# Side-chain choices in a minibinder for a DUF4313 protein

The target is a DUF4313 domain-containing protein from Bacillota.

Target sequence: MDTNKTLGYDWEYGHEEVAIRVSSYRNNGNLYVGLCHREEGEWGDFGDVTINLPFSFLEPNEAYITGDFTKDMIRFIKAHKLGKVLDETAKSGYGTYQKVAFDLARLAEFDPEGVAEHCKMMGIELPKEKPKKVKKQNRGKER

Starting binder: MRERLAGYSPAEIDEILFDEANQNRPARSKPRTPEDRAARRKAIEFLREEGIDARRLSNAMLRPIIDKLLEQ

Predicted starting complex, target first:
């Protein structure tokens, strides 16, 4: 549980100190991002950031945002630099949902294990294992 | 392939598919008790009568909303 890494979430009904939880939706592997809060010494679910749509084509770091209190959620995402709001929406049922491209490296600062599991499921490199750095070395590394 | 039930409109079918997709959210570590589910249903009904569709909100989000409405 993310005990020391909380973020301020401000919404119509108040302020909450939340921790980020990252996972994958079980049916299609789409990125899940949710919020946990502390109540009486224990962590519990506060609300979901993402929503799973039945027919979506998303990159591993992309997700549609919940339609509940969307303005508050977008403000939260921007204020904490969690991702970039894209100019795309999708309709499903009676709702219209905004797409966001999350910064997985940033999310990993809050839930490194969740991000790692999601990246493994999606077959992508996670920021912490970035090929990095030795980039100058080159590509001619033999041996 | 979609599985359709006779008698449902296209909009109802879309809503059913939406709900099915969201059943796959990662589970909480602790499931709700029958008492918690009953209390939640009452809260959702109260909010619906106040014009708020709270079916997908967490219990944590429901509490401050209800408190605010009861405060006047």
């Amino acid at each position: 549980m993310d005990t020391n890494k909380t973020l301020g979430y401000d919404w119509e009904y108040g302020h909450e100190e939340v921790a980020i939880r990252v996972s994958s939706y079980r049916n299609n592997g789409n990125l899940y991002v949710g919020l946990c809060h502390r109540e009486e010494g224990e962590w519990g679910d506060f609300g979901d950031v993402t929503i799973n749509l039945p027919f979506s084509f998303l990159e591993p770091n992309e997700a549609y945002i919940t339609g509940d209190f969307t303005k508050d959620m977008i403000r939260f995402i921007k204020a904490h630099k969690l991702g970039k709001v894209l100019d795309e929406t999708a309709k499903s049922g009676y709702g219209t949902y905004q797409k966001v491209a999350f910064d997985l490296a940033r999310l990993a600062e809050f839930d490194p294990e969740g991000v790692a599991e999601h990246c493994k499921m999606m077959g992508i490199e996670l920021p912490k294992e970035k090929p990095k750095k030795v980039k100058k070395q080159n590509r001619g590394k033999e041996r | 392939m979609r599985e359709r039930l006779a008698g449902y409109s296209p909009a109802e079918i879309d809503e059913i598919l939406f709900d099915e997709a969201n059943q796959n959210r990662p589970a909480r570590s602790k499931p709700r008790t029958p008492e918690d589910r009953a209390a939640r249903r009452k809260a959702i009904e109260f909010l619906r009568e106040e014009g708020i569709d709270a079916r997908r909100l967490s219990n944590a989000m429901l509490r401050p909303i209800i408190d605010k409405l009861l405060e006047q």

Nothing here has been measured: the structures and all effects on binding are computed predictions.

## Candidate 1

The binder's Ala60 rests against target His37 and Phe46, and its Met61 against Trp11, Phe46 and Phe69. What happens when both grow, in p.Ala60Leu + p.Met61Tyr?

Computed binding goes down sharply, and the starting design remains the template, the best so far on which each candidate is built. No reliable bound arrangement emerges, so crowding is only a guess at the cause.

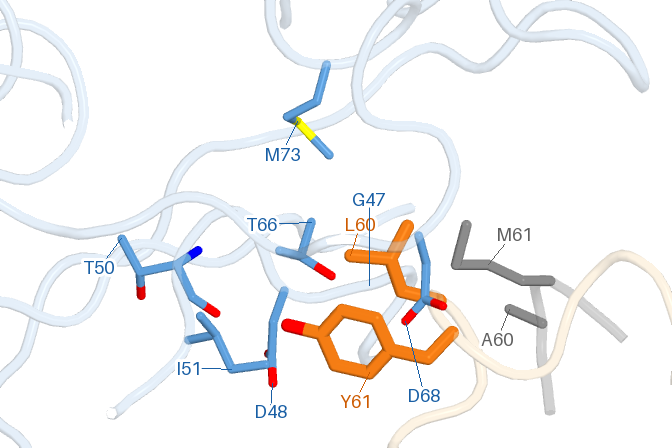
Substitutions p.Ala60Leu + p.Met61Tyr are overlaid on the template's pose, old side chains gray and new orange, with target residues including Thr50, Ile51 and Met73 in blue. These views use one predicted model apiece and draw its polar contacts as dashes; the discussion ignores those that don't recur across predictions.

## Candidate 2

In the binder's loops, Ser29 has no lasting partner, while Leu57 touches target Asp68 and Phe69. How does p.Ser29Leu + p.Leu57Tyr fare?

It outperforms the template in silico and replaces it. Leu29 lies against target Cys36, Gly44 and Asp45, its backbone hydrogen-bonding to Asp45, while Tyr57 keeps leucine's partners. The added packing plausibly outweighs a lost salt bridge between binder Arg28 and target Asp45, though either substitution could contribute.

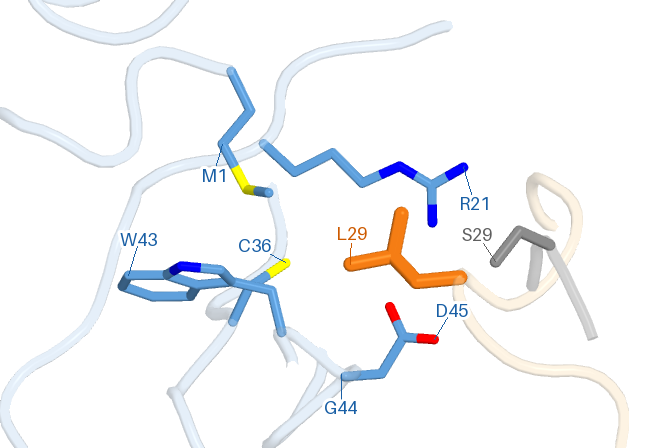
Substitution p.Ser29Leu appears with target Cys36, Gly44 and Asp45.

## Candidate 3

Binder Pro26 sits on target Ser23 and Tyr32, and Leu29 on Cys36, Gly44 and Asp45. What follows from p.Pro26Leu + p.Leu29Val?

The predicted loss is large, and the binder cannot be placed with confidence. Removing proline may loosen the loop, and the shorter, beta-branched valine may fit poorly, but there are no contacts to check this against.

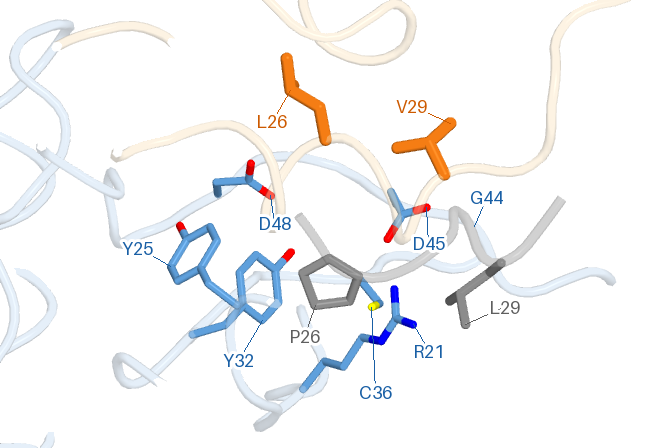
Substitutions p.Pro26Leu + p.Leu29Val are overlaid on the template's pose near target Tyr32, Cys36 and Asp45.

## Candidate 4

Binder Met1 touches target Pro54 and Phe55, while Met61 meets Trp11, Phe46 and Phe69. What does replacing both methionines, p.Met1Tyr + p.Met61Leu, do?

The modelled interaction gets much weaker. Tyr1 finds no stable partner, and Leu61 keeps target Trp11 and Phe46 but loses Phe69. Flexible, unbranched methionine probably spans this aromatic cluster better than leucine, although the terminal substitution may share the blame.

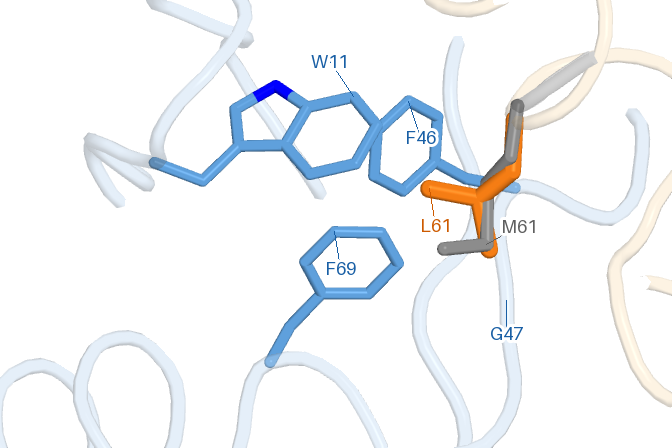
Substitution p.Met61Leu is shown among target Trp11, Phe46 and Phe69.

## Candidate 5

Binder Lys30 forms a salt bridge with target Glu42, and Pro64 leans on Trp11. How do aromatic rings do here, in p.Lys30Trp + p.Pro64Phe?

They are predicted to be very damaging. Phe64 reaches target Trp11, Glu16 and Phe46, while Trp30 only grazes Asp45. The lost charge pair, or an altered helix at position 64, may cost more than the wider packing returns.

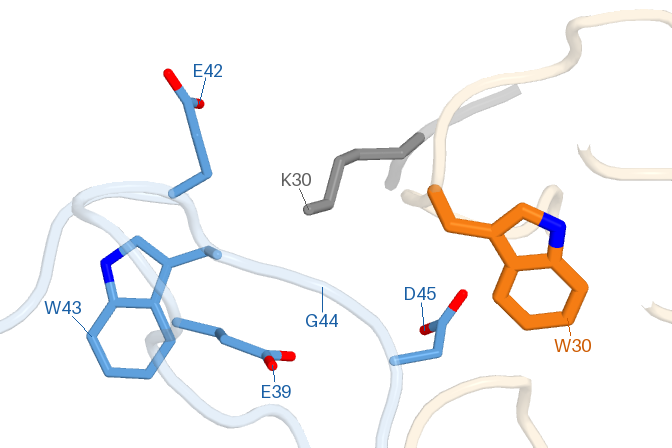
Substitution p.Lys30Trp appears beside target Glu42, Trp43 and Asp45.

## Candidate 6

With binder Leu29 covering target Cys36, Gly44 and Asp45, and Lys30 paired with Glu42, what if the lysine moves back one place, through p.Leu29Lys + p.Lys30Ser?

Computed binding goes down. Lys29 keeps the backbone hydrogen bond to target Asp45 but packs only against Gly44, and Ser30 merely brushes the surface. The shift seems to sacrifice both nonpolar packing and the salt bridge.

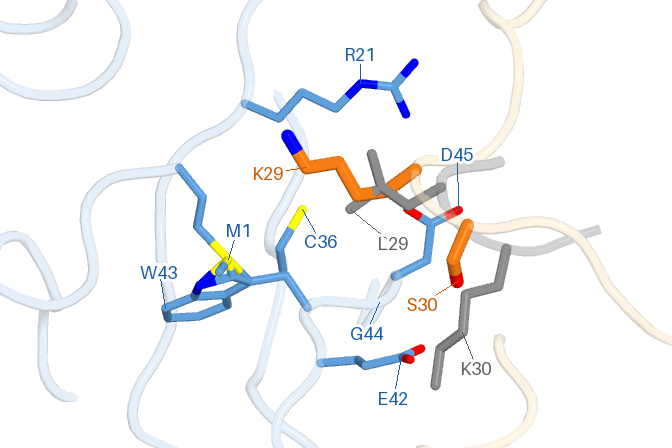
Substitutions p.Leu29Lys + p.Lys30Ser are drawn with target Cys36, Glu42 and Gly44.

## Candidate 7

Neither Ala39, in the binder's second helix, nor Leu62, in its third, holds a steady contact with the target. What should we expect of p.Ala39Arg + p.Leu62Met?

The result is a predicted gain, and both substitutions join the template. Neither new side chain engages the target. Elsewhere, binder Leu29 picks up target Met1 and binder Pro64 picks up Tyr13, while Ala60 leaves target His37. The contacts offer no clear explanation, so the effect may be indirect.

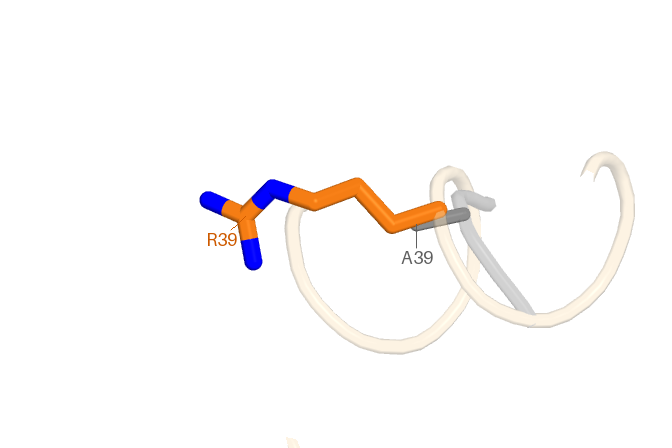
Substitution p.Ala39Arg is shown with no target residue near enough to draw.

## Candidate 8

Binder Leu29 now touches target Met1, Arg21, Cys36 and Gly44, and Tyr57 touches Asp68 and Phe69. What comes of restoring the original residues, with p.Leu29Ser + p.Tyr57Leu?

This candidate underperforms in silico. Ser29 hydrogen-bonds to target Asp45 through both backbone and side chain but gives up leucine's packing, while Leu57 keeps the same neighbours. Polar bonds, which compete with water, may be poor payment for buried nonpolar surface.

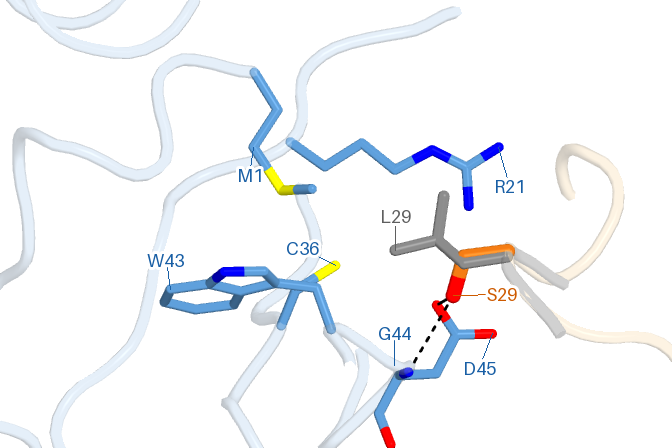
Substitution p.Leu29Ser is pictured with target Met1, Cys36 and Asp45.

## Candidate 9

Binder Pro26 lies against target Ser23 and Tyr32, and the backbone of Ala27 hydrogen-bonds to target Arg21. Which way does p.Pro26Arg + p.Ala27Thr go?

The modelled interaction gets weaker. Arg26 gains a salt bridge to target Asp48 but sits near the positive Arg21, and Thr27 adds a hydrogen bond to target Arg26. The binder shifts, and its Arg25 loses hydrogen bonds to target Arg26 and Tyr32. Repulsion and a looser loop are both plausible causes.

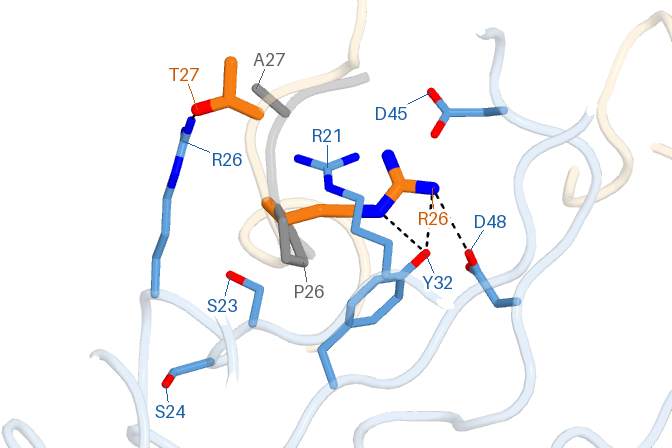
Substitutions p.Pro26Arg + p.Ala27Thr appear with target Arg21, Arg26, Tyr32 and Asp48.

## Candidate 10

Binder Asn24 touches target Asn27 and shares a backbone hydrogen bond with Arg26, while Leu29 covers the patch around target Cys36. What is the effect of p.Asn24Asp + p.Leu29Gly?

It is a predicted loss. In a shifted pose, Asp24 rests on target Arg26 without that bond, and Gly29 only skims Trp43. Binder Arg25 also loses its hold on target Tyr25 and its hydrogen bond to Tyr32, suggesting that the whole loop is unsettled.

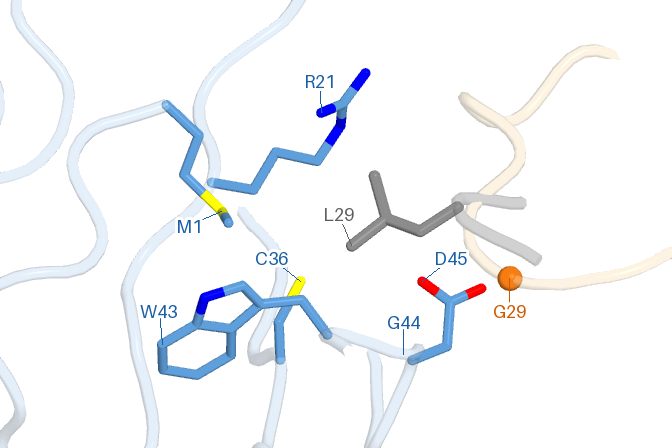
Substitution p.Leu29Gly is shown near target Arg21, Cys36 and Trp43.

## Candidate 11

Binder Gln23 has no regular partner, and Ala27 meets target Arg21 through its backbone. Where does p.Gln23Glu + p.Ala27Pro take us?

Computed binding goes up, making this the new template. The pose adjusts: the Glu23 backbone hydrogen-bonds to target Arg26, Pro27 retains the bond to Arg21, and the first helix gains packing against target Leu53, Phe55 and Tyr94. Proline may stiffen the loop in a useful shape, and glutamate may suit the nearby arginine, though no salt bridge appears.

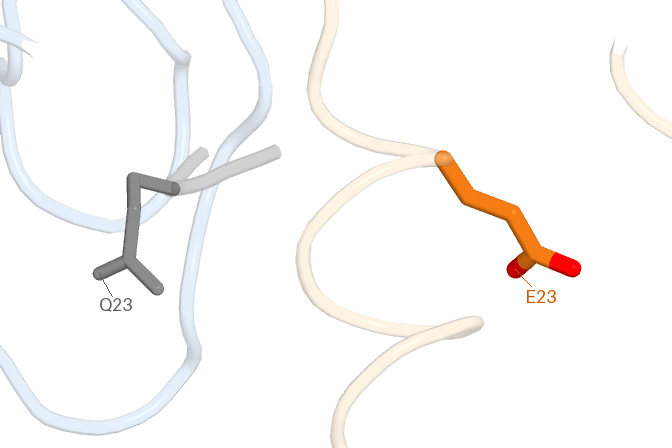
Substitution p.Gln23Glu is shown with the old binder overlaid on the new pose and no target residue within drawing distance.

## Candidate 12

Binder Arg56 leans on target Tyr94, and Met61 occupies the cluster of Trp11, Phe46 and Phe69. How does p.Arg56Phe + p.Met61Glu compare?

It underperforms badly in silico. The binder moves, bringing Phe56 to a different patch that includes target Ala19, Cys36 and Trp43. Glu61 has no stable contact, and binder Tyr57 leaves target Asp68 and Phe69. The cost of burying a carboxylate among aromatic rings may drive this rearrangement.

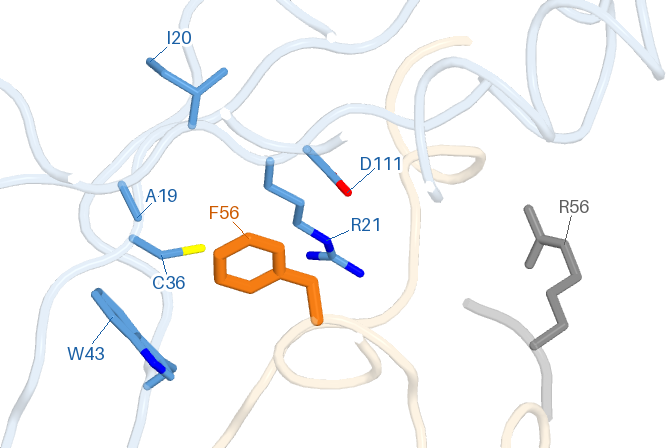
Substitution p.Arg56Phe appears by target Ala19, Cys36 and Trp43, with the old binder overlaid on the new pose.

## Candidate 13

Binder Asp19 both touches and hydrogen-bonds to target Tyr94, whereas Lys42 has no persistent partner. What does p.Asp19Pro + p.Lys42Glu bring?

The pair is predicted to be damaging. Pro19 meets target Ile51 in a changed pose, and Glu42 stays unengaged. Binder Glu15 and Leu17 lose their packing against target Tyr94, Pro54 and Phe55. Proline lacks a backbone amide hydrogen and may distort the first helix.

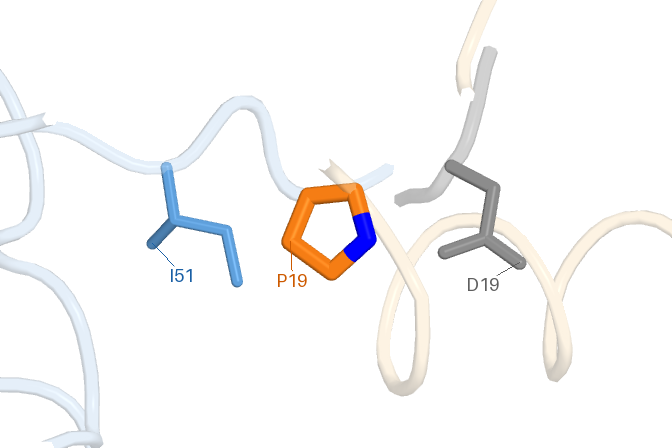
Substitution p.Asp19Pro is drawn beside target Ile51, with the old binder superimposed on the new pose.

## Candidate 14

Binder Asn22 rests on target Asn52 and hydrogen-bonds to its backbone, while Lys68 lies against Tyr13. What happens with p.Asn22Lys + p.Lys68Leu?

Computed binding goes down. Leu68 still touches target Tyr13, but Lys22 finds no lasting partner, and the first helix sheds packing. Asparagine's short amide probably pins that helix in a way a long lysine cannot.

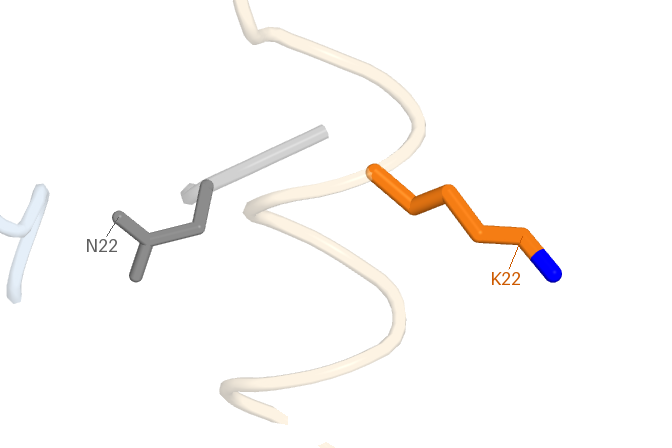
Substitution p.Asn22Lys is shown with the old binder overlaid on the new pose and no target residue close enough to include.

## Candidate 15

Binder Asn22 still holds target Asn52, and Ala60 touches Phe46. How do larger, nonpolar residues fare, in p.Asn22Met + p.Ala60Phe?

The modelled interaction gets far weaker. Phe60 reaches target His37, Glu39 and Phe46, but Met22 lets go of Asn52, and binder Phe18 loses target Leu53, Ser92 and Gly93. The missing amide is again a suspect, and bulk at position 60 may add strain.

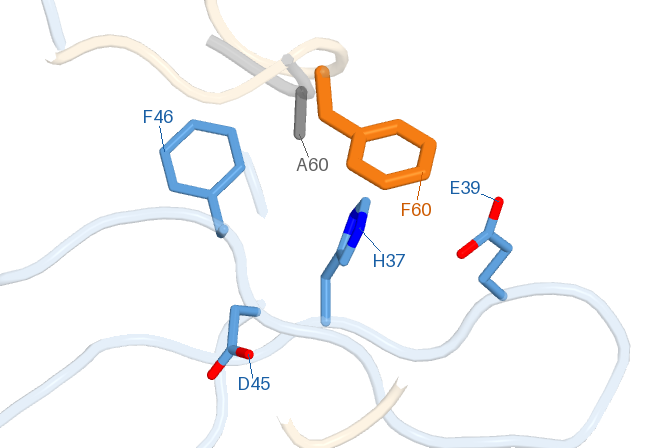
Substitution p.Ala60Phe appears with target His37, Glu39 and Phe46.

## Candidate 16

Binder Phe18 nestles among target Ile51, Leu53, Ser92, Gly93, Tyr94 and Tyr97, and Leu29 covers the patch around Cys36. What results from p.Phe18Ser + p.Leu29Gly?

The answer is a predicted loss, so the template stands. Neither small residue keeps a steady contact, the pose shifts, and binder Leu17 leaves target Pro54 and Phe55. Removing hydrophobic anchors is the likely cause, though their shares cannot be separated.

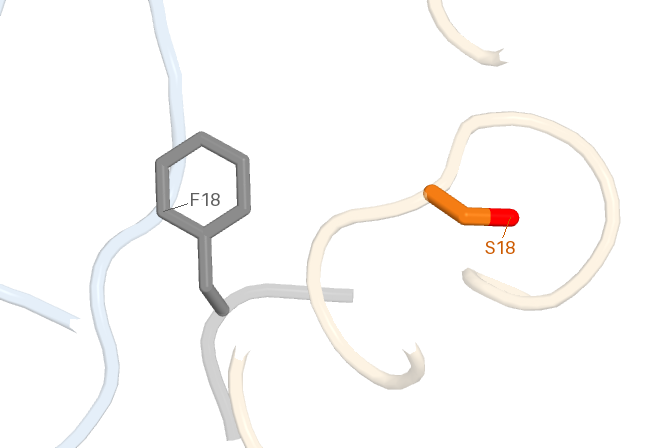
Substitution p.Phe18Ser is pictured with the old binder superimposed on the new pose and no target residue in drawing range.

## What this target wants from a binder

The best design is candidate 11, whose computed binding is far above that of the start. It carries p.Gln23Glu + p.Ala27Pro + p.Ser29Leu + p.Ala39Arg + p.Leu57Tyr + p.Leu62Met.

Final binder: MRERLAGYSPAEIDEILFDEANENRPPRLKPRTPEDRARRRKAIEFLREEGIDARRYSNAMMRPIIDKLLEQ

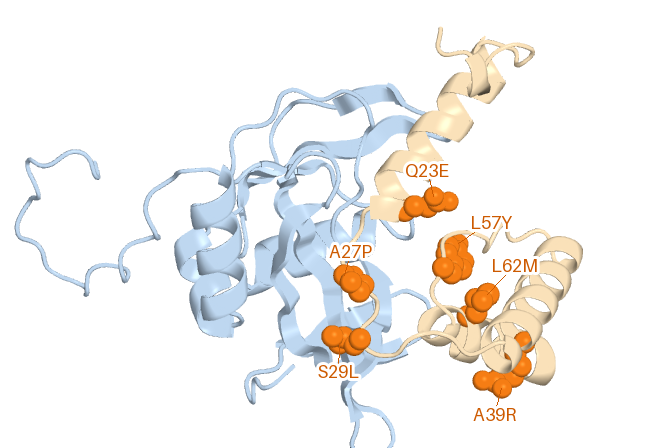
The final complex shows the target in pale blue and the binder in pale orange, with side chains that differ from the start as orange spheres.

Because the substitutions come in pairs, preferences at single positions are inferences. In the binder's first helix, the predictions favor a large hydrophobic residue, Phe18, against target Ile51, Leu53 and Tyr97, with Leu17 on Pro54 and Phe55. Short polar side chains complete the fit: Asp19 bonds to target Tyr94, and Asn22 to the backbone of target Asn52.

In the following loop, they favor prolines at 26 and 27 and a leucine at 29 to cover target Cys36. Positive residues answer the target's acids, with binder Arg25 facing Asp45 and Asp48, and binder Lys30 facing Glu42. Further along, the favored binder has Tyr57 on target Asp68 and Phe69, a small Ala60, and a flexible, nonpolar Met61 among target Trp11, Phe46 and Phe69.

The predictions argue against bulk at binder position 60, charge, branching or a ring at 61, proline at 19, long replacements for Asn22, and smaller or charged residues at 29. They also caution against trading an established anchor for extra contacts elsewhere.